Client: The target is a phosphoglycerate mutase family protein from Megasphaera.

Target sequence: MRHGKAQPFDLHQPDKLRELTEKGCNQASSMAKWASSWWPSGKTALWVSPYVRTCQTAAYLEKHLPIEQFHTHKAIASGDLVAVYNEILSRETADVVCIIGHSPFLDRWAQAWTGTAVDFKTGSMALFDFDVHGGRIGSASLLFYVHPKALKFLGPSYKE

Starting minibinder: MYKYKVEDATAEEFKNEKGDIYYRFTLYIKDKETGEYKKVIADVDAEDDSAEILEAEPVPESKVKGEVSELVKENDYIRMSVEKILFLLQ

Consultant: All structures and binding changes here are computed predictions, not laboratory measurements.

Client: Is the K18E/Y23H/K63E variant worse at binding than the starting design?

Consultant: Yes, it is predicted to be worse. Binder Y23 rests against target F9 and L11, while binder K18 and K63 make no lasting contact. Smaller, more polar histidine may suit that hydrophobic patch poorly, but the variant cannot be placed reliably and no substitution is isolated.

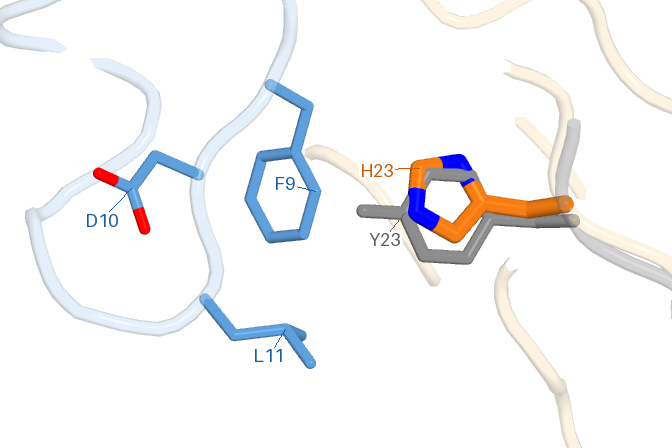
Y23H beside target F9, D10 and L11, with the old side chain gray, the new orange and target residues blue. Here and below, any dashes link polar atoms that lie close in one sampled model; the text follows the consensus of the predictions, so the two can differ.

Client: Would D49Y make binding worse or better?

Consultant: Worse, by prediction. Binder D49, on strand 4, forms a salt bridge with target R2. Neutral tyrosine cannot keep that pairing, a plausible cause, though its own position is uncertain.

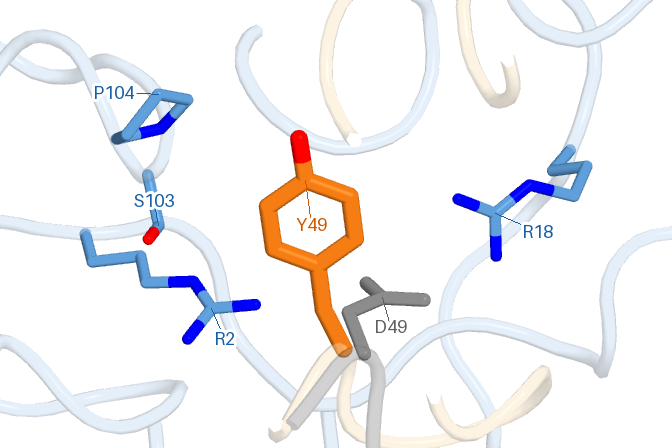
D49Y with target R2, R18, S103 and P104.

Client: Is Y23F/R79I/K84I a gain or a loss?

Consultant: A large predicted loss. On binder helix 2, K84 hydrogen-bonds to target S103 and touches P104, while R79 grazes the target. Isoleucines remove both charges and that bond, and binder position 23 loses its hydroxyl. With no dependable pose, the blame cannot be divided.

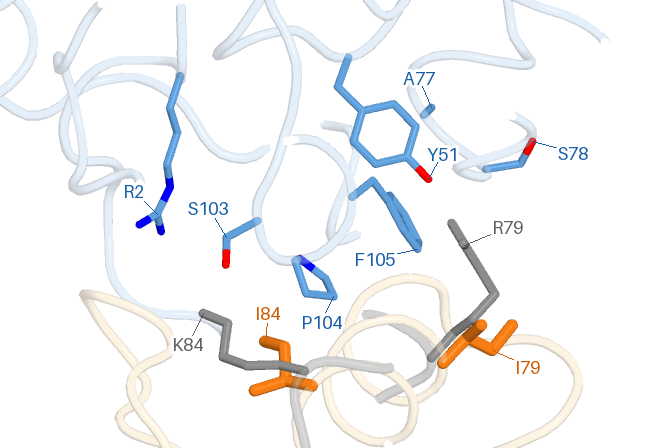
K84I and R79I with target Y51, S103, P104 and F105.

Client: Would you expect Y2H to loosen the hold?

Consultant: No, the modelled hold is about unchanged. This binder loop residue still lies against target R108 but loses its hydrogen bond there, suggesting the bond is dispensable. The starting sequence remains the working design.

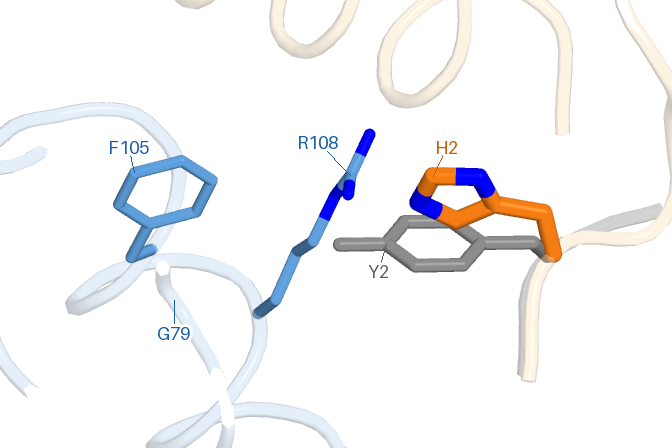
Y2H with target G79, F105 and R108.

Client: Does M80F/K84I/F87R bind worse?

Consultant: Yes, far worse in the prediction. Binder M80 nestles against target Y51, H102 and F105, and binder F87 against target D107, R108 and Q111. A rigid ring at 80 may fit badly, isoleucine loses the bond to target S103, and arginine may repel R108. These are inferences, since no convincing complex emerges.

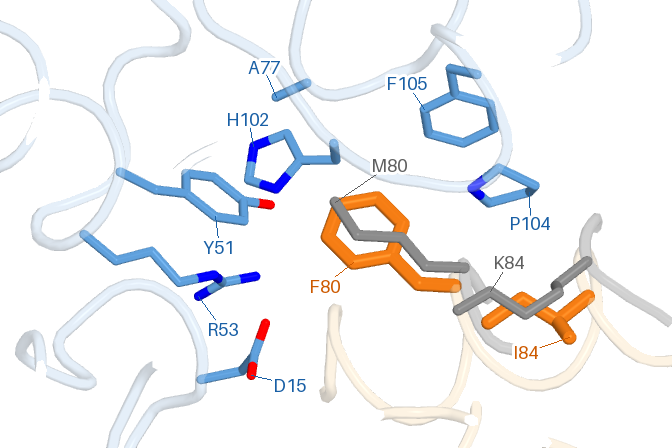
M80F and K84I with target Y51, H102, P104 and F105.

Client: Would E47L/N75K/E83K help or hurt?

Consultant: It is expected to hurt greatly. Binder E47 and E83 form salt bridges with target K5 and R108 respectively, and binder N75 touches target F9. The new arrangement is uncertain, but both acids are gone and lysine at 83 could repel target R108.

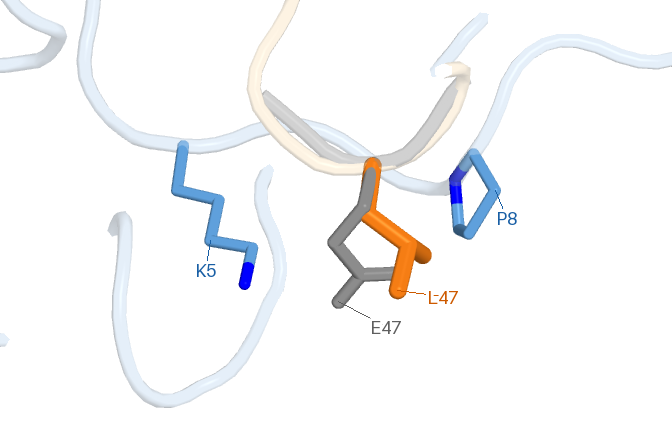
E47L, laid onto the earlier pose, with target K5 and P8.

Client: Is E83R alone a gain or a loss?

Consultant: A computed loss. Binder E83 sits against target P104 and F105 while pairing with R108. Arginine turns that attraction into likely repulsion and yields no trustworthy pose, so this site appears to favor an acid.

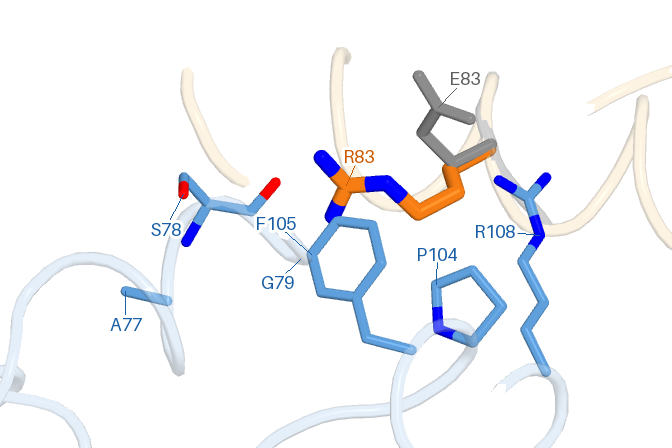
E83R, laid onto the earlier pose, with target P104, F105 and R108.

Client: Would D20E/E47Q/M80R loosen the hold?

Consultant: No, it is predicted to tighten it, and this becomes the working design. Binder R80 keeps methionine's contact with target F105, leaves Y51 and H102, and forms a salt bridge with D15, despite the target's nearby R18 and R53. Binder Q47 trades the bridge to target K5 for contact with P8, while binder position 20 has no steady partner. The new bridge may outweigh the losses, including binder A46's backbone bond to target F9, but this step cannot isolate it.

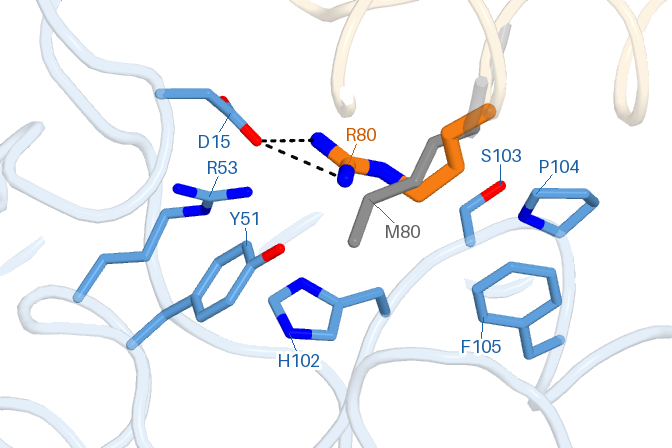
M80R with target D15, Y51, R53, H102 and F105.

Client: Is K63E worse than that working design?

Consultant: No, predicted binding is equivalent, so it is not kept. Neither side chain engages the target from this loop, though binder K84 regains contact with target S103.

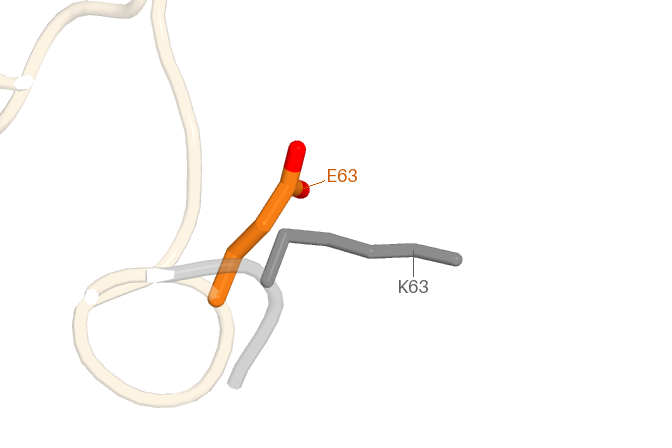
K63E, with no target residue close enough to draw.

Client: Would Y77A make binding worse or better?

Consultant: Neither, as modelled, and tyrosine stays. On helix 2, alanine still touches target F9 and D15 but no longer R18. Binder A46 and Q47 gain hydrogen bonds to the target backbone, perhaps compensating for the missing ring.

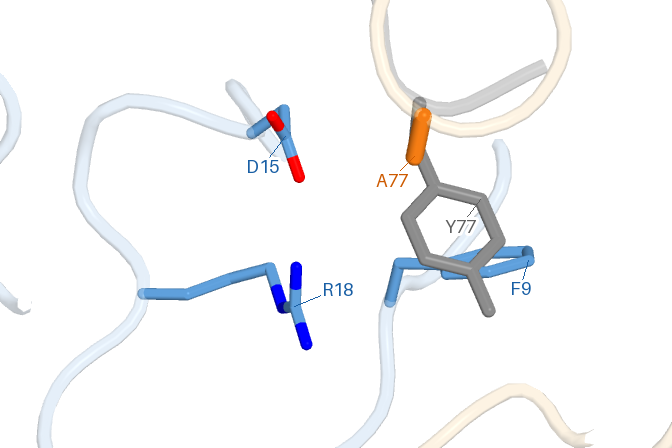
Y77A with target F9, D15 and R18.

Client: In your view, is A56P a gain or a loss?

Consultant: A predicted gain, and it joins the working design. The contacts do not explain it: neither residue holds the target, and binder K84 loses its hydrogen bond to target S103. Proline restricts backbone motion, so it might steady this binder loop.

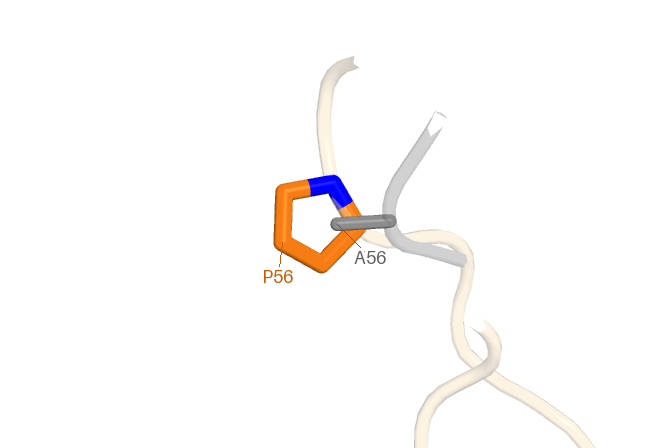
A56P, with no target residue close enough to draw.

Client: Would F14Y/R80F/E83A weaken the grip?

Consultant: Yes, the expected grip is far weaker. Binder F14, on strand 1, has no stable target contact, but the other substitutions remove salt bridges to target D15 and R108. Losing both is a plausible cause, although the variant's placement is unresolved.

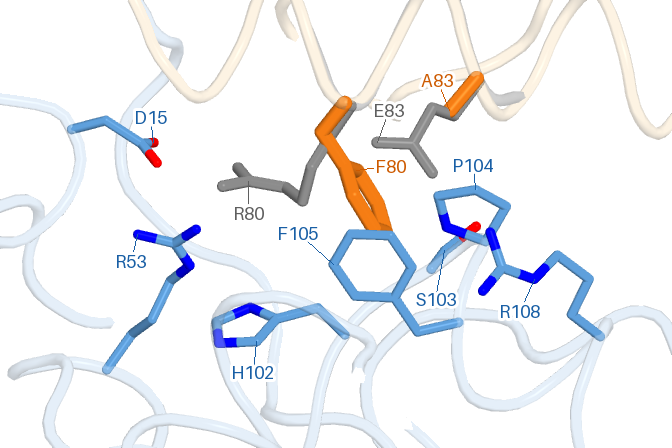
R80F and E83A, laid onto the earlier pose, with target D15, F105 and R108.

Client: Is R80F worse by itself?

Consultant: Yes, it is computed to be far worse. Phenylalanine settles against target Y51, H102 and F105, as methionine does, but cannot pair with D15. Hydrophobic contact apparently cannot replace that salt bridge.

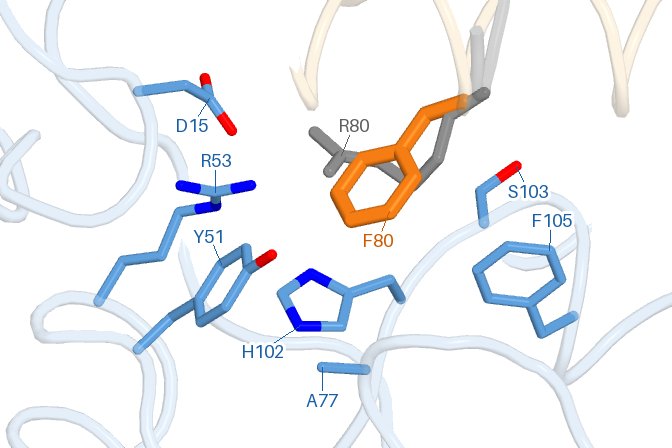
R80F with target D15, Y51, H102 and F105.

Client: Would R80E make things worse or better?

Consultant: Worse, by prediction. Glutamate hydrogen-bonds to target Y51 but puts negative charge beside D15. The binder shifts: its Y2 leaves target R108, and its D49 switches from target R2 to R18. This again suggests a preference for positive charge, although charge alone cannot explain why phenylalanine fares worse still.

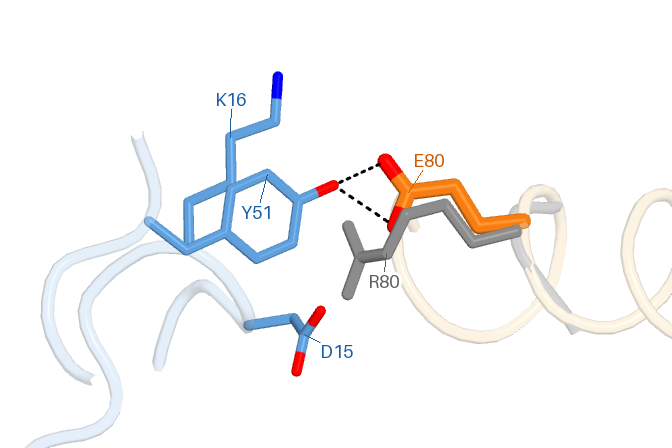
R80E, with the old binder laid onto the new pose, beside target D15, K16 and Y51.

Client: Is D48E a gain or a loss?

Consultant: Seemingly a wash in the prediction, so it is dropped. Binder D48 only brushes target R2. The longer glutamate forms a salt bridge with target K5, and its backbone bonds to R2, while binder I78 leaves target F9. Added contacts need not bring an advantage.

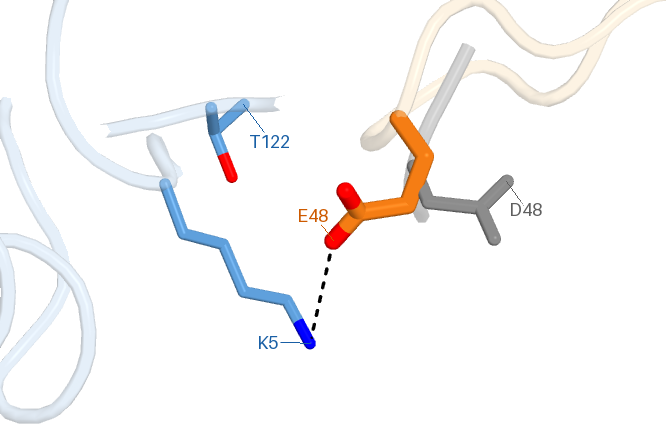
D48E with target K5 and T122.

Client: Would you expect Y77F to loosen the hold?

Consultant: No, the modelled hold tightens, and the substitution is kept. Without its hydroxyl, the ring still meets target F9 and D15. Binder A46 gains packing and a backbone hydrogen bond with target F9, and binder Q47 reaches target K5, though binder I78 loses contact with F9. Since alanine is also tolerated, the benefit may lie in subtle repacking around this position.

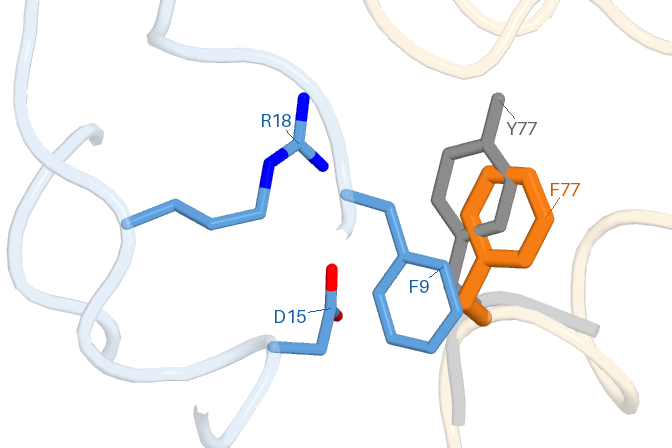
Y77F with target F9, D15 and R18.

Client: Which design is best overall?

Consultant: The one carrying D20E/E47Q/A56P/Y77F/M80R. It is predicted to bind far better than the start, with a confidently modelled interface.

Final sequence: MYKYKVEDATAEEFKNEKGEIYYRFTLYIKDKETGEYKKVIADVDAQDDSAEILEPEPVPESKVKGEVSELVKENDFIRRSVEKILFLLQ

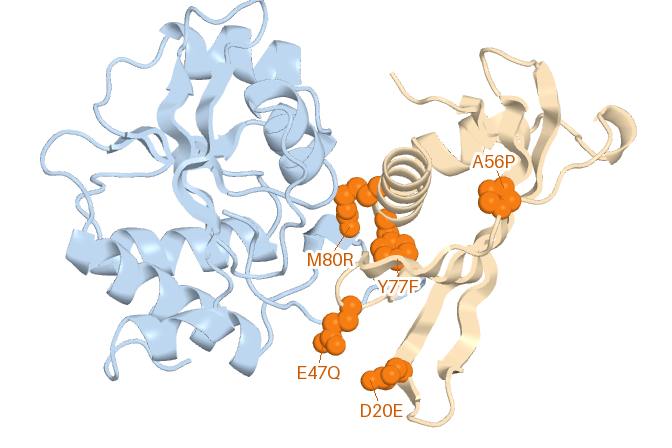
The final complex, target pale blue and binder pale orange, with side chains that differ from the start as orange spheres.

Client: What does this target want from a binder?

Consultant: The predictions favor two charged anchors on binder helix 2: arginine at 80 for target D15, and glutamate at 83 for target R108, both also resting on F105. Around target F9, they favor binder F77, supported by Y23 and the backbone of A46. Proline at binder position 56 helps without direct contact.

Binder K84 and F87 extend the interface to target S103, P104 and the helix bearing R108, though neither is tested alone. Binder position 2 tolerates histidine, and 48 and 63 tolerate glutamate. The predictions argue against phenylalanine or glutamate at 80, positive charge at 83 and, at least in the starting design, tyrosine at 49.